Designing a minibinder against a bacterial glyoxalase-family enzyme

A protein surface built from strands and loops poses a mixed chemical problem: a partner must cover exposed hydrophobic side chains while accommodating nearby charges and backbone groups that would otherwise bond to water. The site here belonged to a bacterial enzyme of the catechol 2,3-dioxygenase-like lactoylglutathione lyase family, and the binder was a 63-residue miniprotein. All structures and changes in binding came from computation rather than measurement.

Target sequence: MDMKLEVVILPVGDVDRAKGFYVERLGWRLDADFPIDDGYRIVQVTPPGSECSIIFGEGLTQQEAGTLHGLQLTVTDILKAQEELASRGVEVSGPFRDETGAFHHAGDTRRVPGVHPERASYGTFAAFKDLDGNEWFLQEVTERAPGR

Starting binder sequence: MLTFDELTERIRELQKKYGYEDEEKWKAESRKLADENGWDINLVPSPPNKKGETRIIPQLRER

This is the structural model for those sequences.
């Protein structure tokens, strides 16, 4: 039985400001922005190429704004992705790599500045935050591991 | 051709007009409106809010 991550609730403060960041600045696809009732609004935005979306709004979650960490996107060229994000006014930390070269250890191990020396798939990371402080990682994936 | 925001506003107006009494009618009118303006529409239940409430919301994709 397949289980696919469909949506992730993202805690934000000002919903219009968050919408502007993800839709206007990042250029992510707007799927829904619906003011269901007083104090209940849902905005759904989908990263390019993803089937999983983020949702944020009013009346949706009790989590404090900006407290979500560990969201990770894949890109095929992390230096170009950083350049594009920077050109859109997004401050990007990195590139960095895991000292051991281990898969998915960017948050759990010592970060070393710079790209993976061989540009190995999965080996290079970057990070950015939205305007509320929610944190996103980018991971460079040029070749998928078997079964992924 | 309506923009995303204009279409959303019109759908909200349809929802208010038909309210609790005729959910299928505002859904049908919303599908017709989206189609006429070159949008794909899904009318799906929202995730539950803090009170466990859900409502049908439009998800829109420009063709």
């Amino acid at each position: 039985m397949d289980m696919k991550l469909e949506v992730v609730i993202l805690p934000v403060g000002d919903v219009d400001r968050a919408k502007g960041f993800y839709v206007e600045r990042l250029g992510w696809r707007l799927d829904a922005d619906f003011p269901i009732d007083d104090g209940y609004r849902i905005v759904q935005v989908t990263p390019p190429g993803s089937e999983c979306s983020i949702i944020f709004g009013e009346g949706l979650t009790q989590q404090e704004a900006g407290t979500l960490h560990g969201l990770q996107l894949t890109v095929t060229d992390i230096l170009k992705a950083q350049e594009e994000l920077a050109s859109r006014g997004v401050e990007v930390s990195g590139p960095f790599r895991d000292e051991t070269g281990a898969f998915h250890h960017a948050g759990d191990t010592r970060r070393v500045p710079g790209v993976h020396p061989e540009r190995a798939s999965y080996g290079t990371f970057a990070a950015f935050k939205d305007l509320d402080g929610n944190e996103w990682f980018l991971q460079e994936v040029t070749e998928r591991a078997p079964g992924r | 051709m309506l923009t995303f925001d204009e279409l959303t506003e019109r759908i909200r107006e349809l929802q208010k007009k038909y309210g609790y009494e005729d959910e299928e009618k505002w859904k049908a009118e919303s599908r017709k409106l989206a189609d006429e303006n070159g949008w794909d529409i899904n009318l799906v239940p929202s995730p539950p809010n803090k009170k466990g409430e859900t409502r049908i919301i439009p998800q829109l994709r420009e063709r």

Each variant was made from, and compared with, the best design so far, called the working design.

1. Gln15, in the binder's first helix, lay against target Phe34 and was changed to Asn. The predicted effect on binding was favorable, and the variant became the working design. Asn, shorter by a methylene group, only grazed the ring. The contacts did not explain the gain.

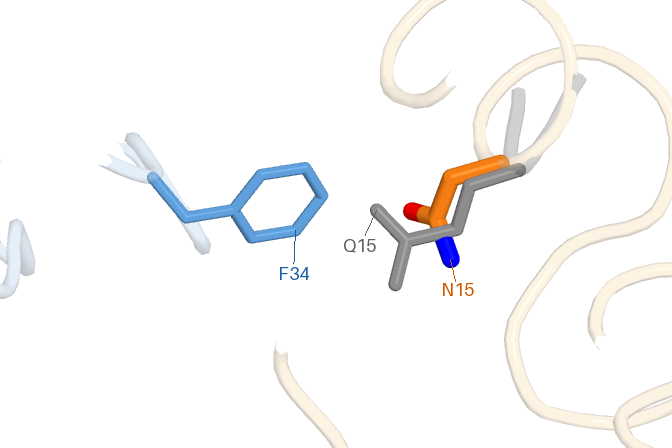
Gln15 to Asn beside target Phe34, with the old side chain in gray, the new one in orange and target residues in blue. Dashes in these pictures mark polar contacts in a single prediction; the text goes by what most predictions agree on, which may be fewer bonds.

2. Gln59, in the binder's second strand, hydrogen-bonded to target Gln44 and was changed to Glu. The prediction was flat, so Gln stayed. Glu kept the hydrogen bond, probably because it has the same reach and can also accept a bond from an amide.

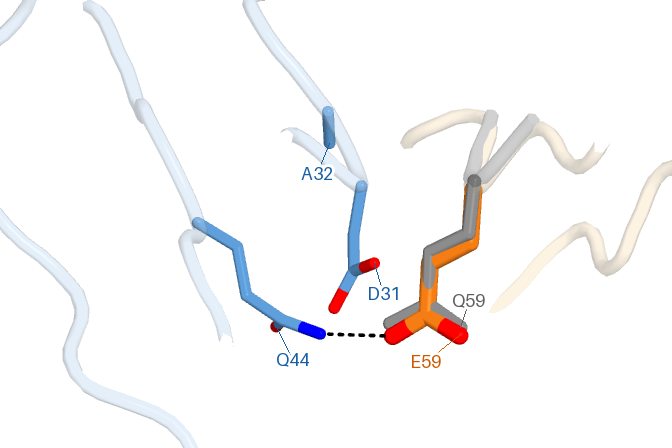
Gln59 to Glu, with target Asp31, Ala32 and Gln44.

3. Arg12 was changed to Gln, and Lys50 to Tyr. From the first helix, Arg12 had touched target Phe34 and hydrogen-bonded to the backbone of Pro35 and Ile36; Lys50, in a binder loop, had rested on target Gly59, Thr61 and Gln62. This variant performed better than the working design in the prediction, and both substitutions were carried forward. Gln12 kept the Phe34 contact and the Pro35 bond, and also lay against Pro35. Tyr50 kept the same neighbors and added a backbone-to-backbone hydrogen bond with target Leu60. A broad ring may have seated the loop better than flexible Lys, but neither substitution could be credited alone.

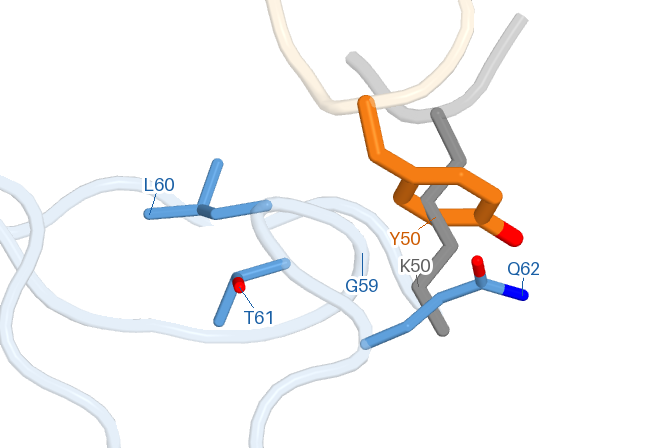
Lys50 to Tyr, with target Gly59, Leu60, Thr61 and Gln62.

4. Glu53 was changed to Tyr, and Arg61 to Lys. In the binder loop, Glu53 had made a backbone hydrogen bond to target Tyr40, while Arg61, in the second strand, had lain against target Arg29 despite their like charges. Swapped into the working design, the pair severely impaired predicted binding and was dropped. Tyr53 lost the bond and merely brushed target Asp37 and Tyr40. Lys61 retained the repulsion without the packing, perhaps because it lacks the flat guanidinium group that lets arginines stack. Either loss could have mattered.

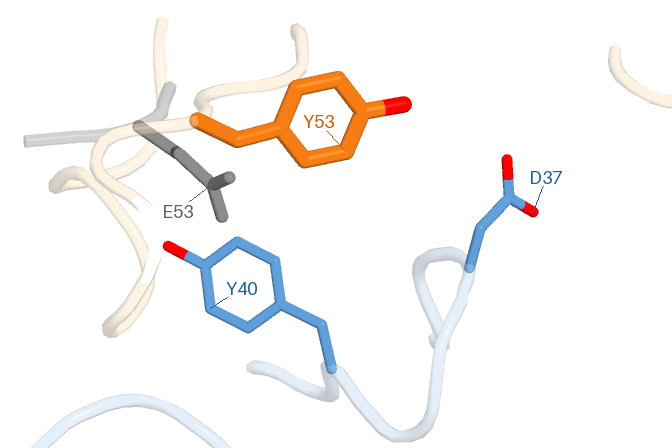
Glu53 to Tyr, with target Asp37 and Tyr40.

5. Arg55, a binder loop residue resting on target Ile36, was changed to Met. With Met present, the binder's hold was expected to loosen, so Arg stayed. Met reached target Phe34, Ile36 and Ile42, but binder Ile57 lost contact with Phe34, and binder Asp5 lost a salt bridge to target Lys19. The new hydrophobic contacts may have come at the expense of existing ones.

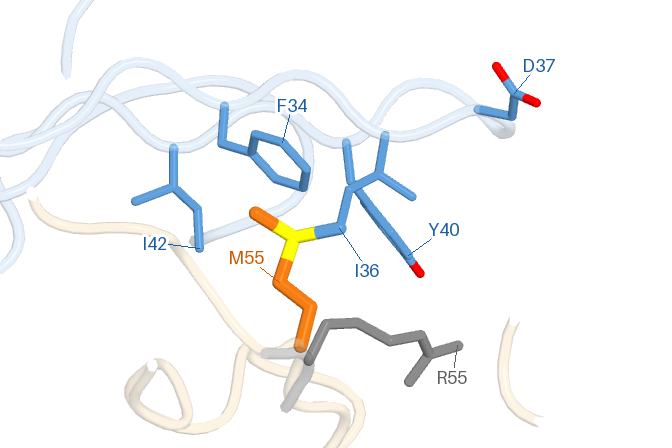
Arg55 to Met, with target Phe34, Ile36, Asp37, Tyr40 and Ile42.

6. Pro58, in the binder's second strand, sat against target Phe34 and was changed to Leu. With Leu in place, the modelled binder engaged the target far worse, and Pro was retained. Leu still touched Phe34, but binder Ile11 no longer did. Proline's compact ring and restricted backbone probably helped arrange the cluster around Phe34 in a way that hydrophobicity alone could not.

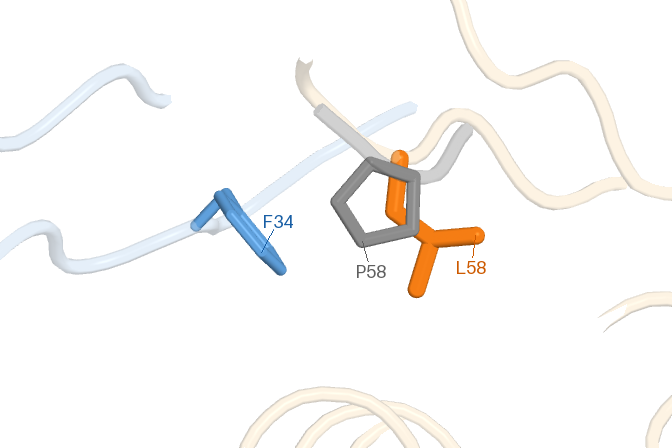
Pro58 to Leu, beside target Phe34.

7. Binder Gln59, the hydrogen-bond partner of target Gln44, was changed to Arg. The computed effect on binding was unfavorable, and Gln stayed. Arg lay against Gln44 without bonding to it. Its long, positively charged side chain may have fitted this space poorly.

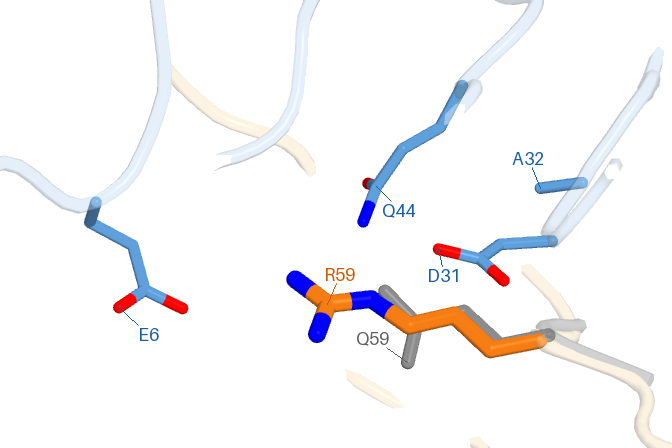
Gln59 to Arg, with target Glu6, Asp31, Ala32 and Gln44.

8. Asp5, in the binder's first helix, formed a salt bridge with target Lys19 but also lay near the like charge of Asp33. It was changed to Lys. Predicted binding came out about level, and Asp was kept. Lys made no lasting contact with the target, and binder Thr8 slipped off Phe34. Removing an attraction and a repulsion together may have left little net change.

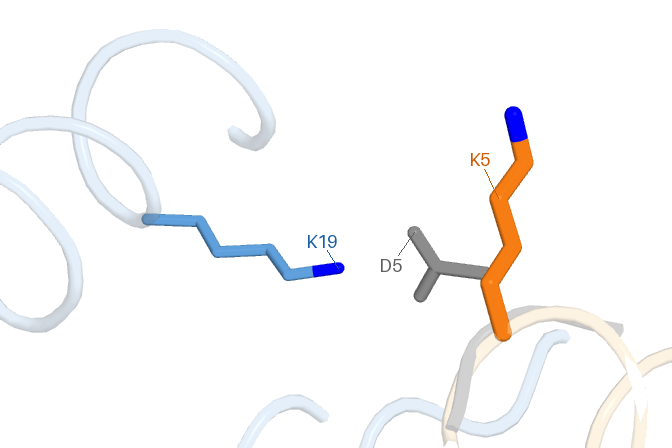
Asp5 to Lys, with target Lys19.

9. Binder Thr54, a loop residue that only skimmed target Tyr40, was changed to Pro, and Pro58, on target Phe34, to Gly. The variant performed far worse than the working design in the prediction and was discarded. It could not be placed reliably on the target, leaving no contacts to interpret. Stiffening the loop, loosening the strand or both could have disturbed the binding shape.

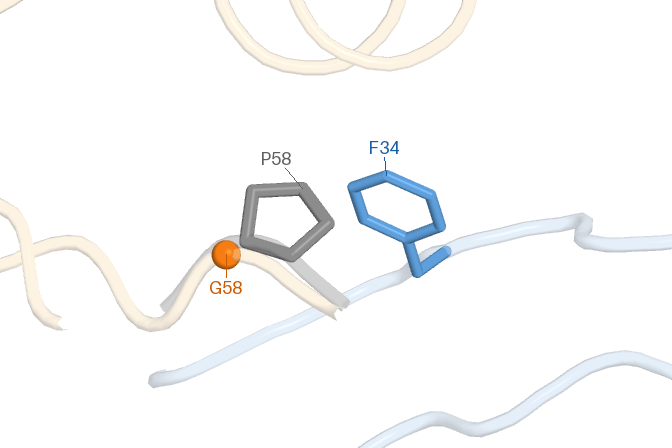
Pro58 to Gly, with target Phe34.

10. Binder Asn49 was changed to Tyr, and binder Leu60 to Met. From the loop, Asn49 had touched target Tyr40 and Leu60 and hydrogen-bonded to the backbone of Gly59; from the second strand, binder Leu60 had paired its backbone with that of target Asp31. Together the substitutions sharply impaired predicted binding, and neither was kept. Met preserved the pairing. Tyr49 gained contact with target Ile36 and a hydrogen bond to Asp37, but lost the Gly59 bond, while binder Thr8, Gln12 and Pro47 also lost interactions. The bulky ring may have shifted the binder, although Met could have contributed.

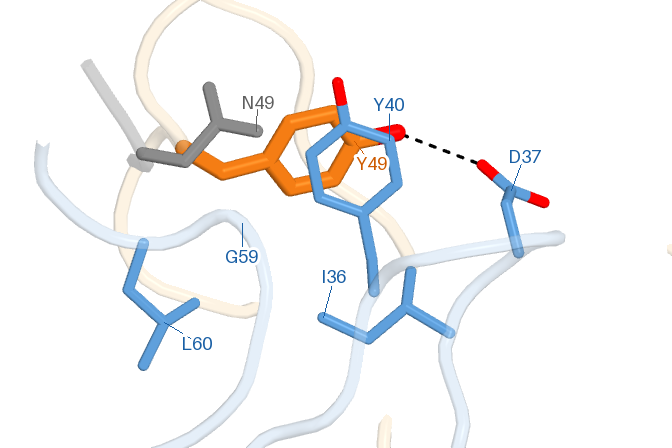
Asn49 to Tyr, with target Ile36, Asp37, Tyr40, Gly59 and Leu60.

11. Binder Thr54, at the fringe of target Tyr40, was changed to Ser, and Gln59, bonded to target Gln44, to Val. With both present, the binder's hold was predicted to tighten, and this became the working design. Ser54 remained marginal, while Val59 gave up the hydrogen bond and settled against target Asp31. That bond was thus dispensable, and its loss alone probably did not account for the Arg59 result. Branched Val favors strand geometry and may have steadied the adjacent backbone pairing, but its effect was not separated from that of Ser.

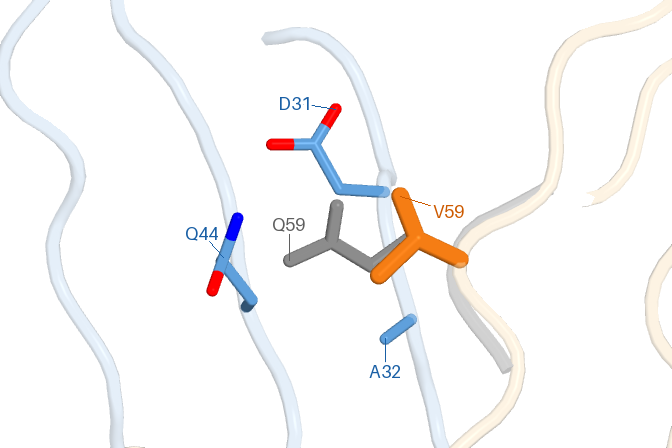
Gln59 to Val, with target Asp31, Ala32 and Gln44.

12. Binder Tyr50, which covered target Gly59, Thr61 and Gln62 and made a backbone bond to target Leu60, was changed to His. The target was engaged less well in the prediction, so Tyr stayed. His preserved these contacts and even added a hydrogen bond to the Thr61 backbone, but binder Asn49 left target Tyr40 and binder Thr8 left Phe34. The larger Tyr ring may have positioned the loop better.

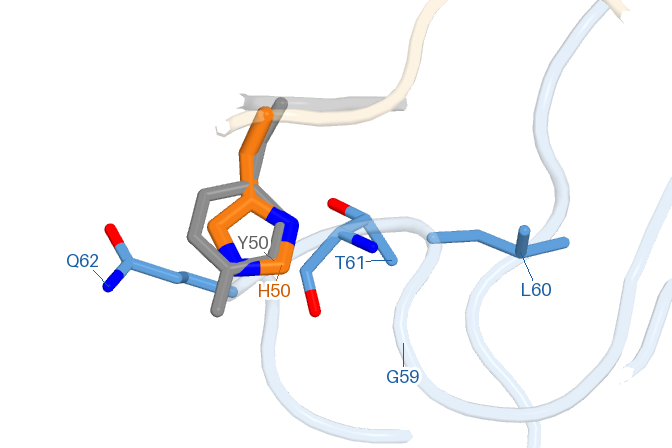
Tyr50 to His, with target Gly59, Leu60, Thr61 and Gln62.

13. Binder Leu60, whose backbone paired with target Asp31, was changed to Arg. The predicted effect on binding was strongly unfavorable, and Leu was retained. No dependable arrangement of the complex emerged. Since the original contact ran through the backbone, the Leu side chain may have served to hold the strand in position, a role that charged Arg could not fill.

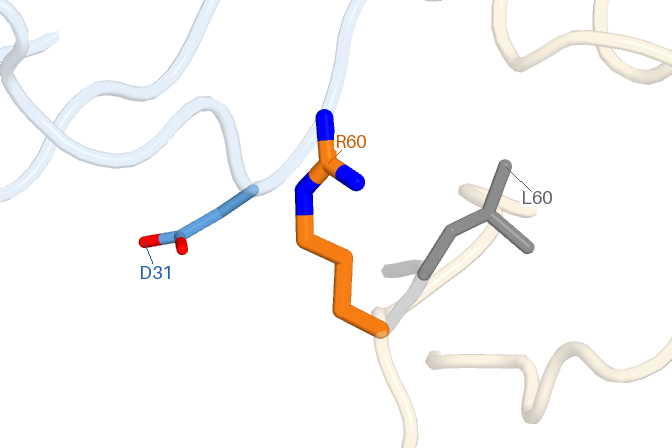
Leu60 to Arg near target Asp31, with the variant laid onto the earlier design's pose.

14. Binder Glu53, which lay against target Tyr40 and bonded to it through the backbone, was changed to Pro, and Pro58, on target Phe34, to Ile. Predicted binding fell steeply, and both were rejected. The binder's position on the target became uncertain. Pro restricts the backbone and has no amide hydrogen to donate, which may have disrupted the loop, though every variant lacking Pro58 had also fared badly.

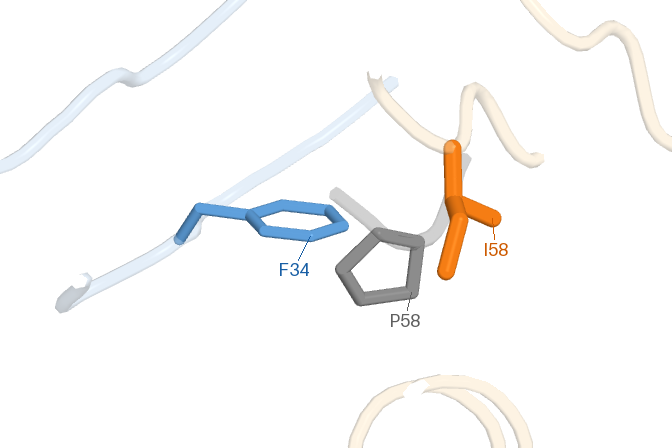
Pro58 to Ile, with target Phe34.

15. Binder Glu53, on target Tyr40, was changed to Asn, and Ile57, a second-strand residue against target Phe34 and Ile36, to Thr. The variant performed much worse than the working design in the prediction and was set aside. Asn53 lost the backbone bond and scarcely reached Tyr40, while Thr57 only grazed target Ala32, Ile36 and Ile42. Small, polar Thr probably covered this hydrophobic patch poorly, but the cost could not be divided between the substitutions.

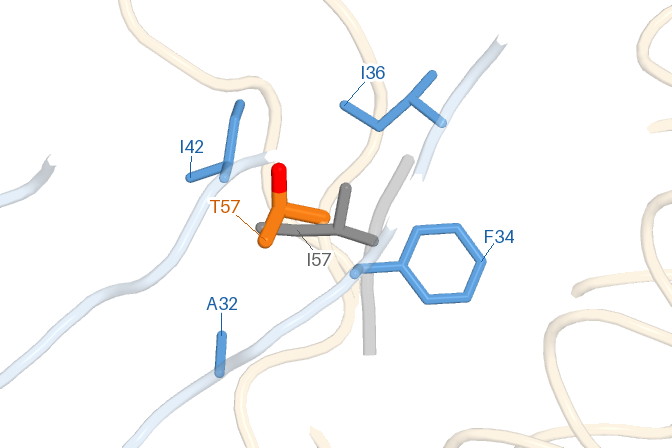
Ile57 to Thr, with target Ala32, Phe34, Ile36 and Ile42.

16. Pro47, a binder loop residue on target Val7 and Ile55, was changed to Tyr, and binder Arg61, against target Arg29, to Gln. The pair impaired predicted binding and was not adopted. Tyr47 traded target Val7 for Ile9 and made a backbone bond to Tyr40, but binder Gln12 and Asn49 lost their hydrogen bonds to the target backbone. Gln61 removed the repulsion along with most of the Arg29 contact. A displaced loop, the lost packing or both may have been responsible.

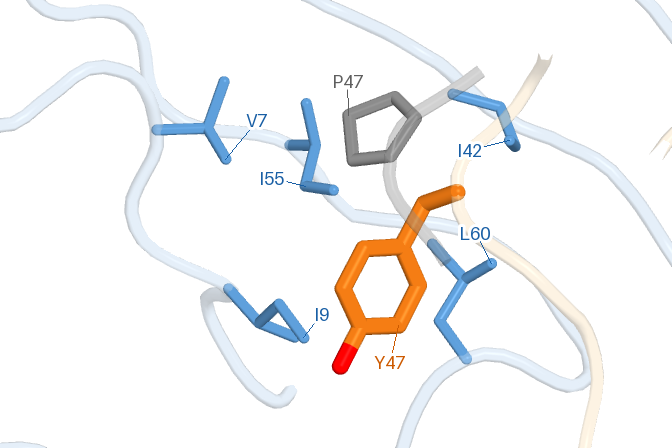
Pro47 to Tyr, with target Val7, Ile9, Ile42, Ile55 and Leu60.

The best design overall was variant 11, which carried Arg12 to Gln, Gln15 to Asn, Lys50 to Tyr, Thr54 to Ser and Gln59 to Val. Its interface was modelled with confidence, and it was predicted to bind far better than the starting design.

Final binder sequence: MLTFDELTERIQELNKKYGYEDEEKWKAESRKLADENGWDINLVPSPPNYKGESRIIPVLRER

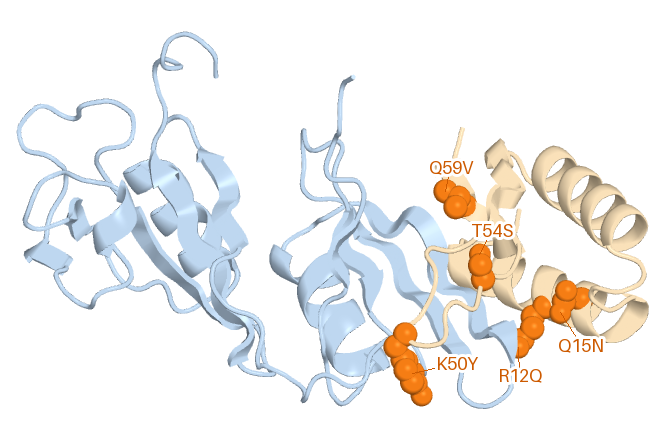
The whole final complex, with the target in pale blue, the binder in pale orange and the side chains that differ from the start as orange spheres.

The predictions favored a close-fitting, largely hydrophobic cluster around target Phe34, supplied by binder Thr8, Ile11, Gln12, Trp26, Ile57 and especially Pro58, with shorter Asn preferred to Gln at position 15. Alongside it, binder Phe4 covered the target strand from Leu30 to Asp33, and binder Leu60 paired with the backbone of Asp31. The best design flanked that pairing with a small branched residue at 59 and Arg at 61. In its loop, compact Pro47 met target Val7 and Ile55, the Asn49 amide and a large aromatic residue at 50 engaged the target loop from Gly59 to Gln62, and Glu53 held target Tyr40. The charge at binder position 5 mattered little.

The predictions argued against Leu at binder position 58, Arg at 59 or 60, Met at 55 and His at 50. With less certainty, because the substitutions came in pairs, they also disfavored replacing Glu53 or Arg61, a polar residue at 57, bulky rings at 47 or 49, and new prolines in the loop. Above all, they favored preserving the fit around Phe34 and the backbone hydrogen bonds over adding contacts that disturbed them.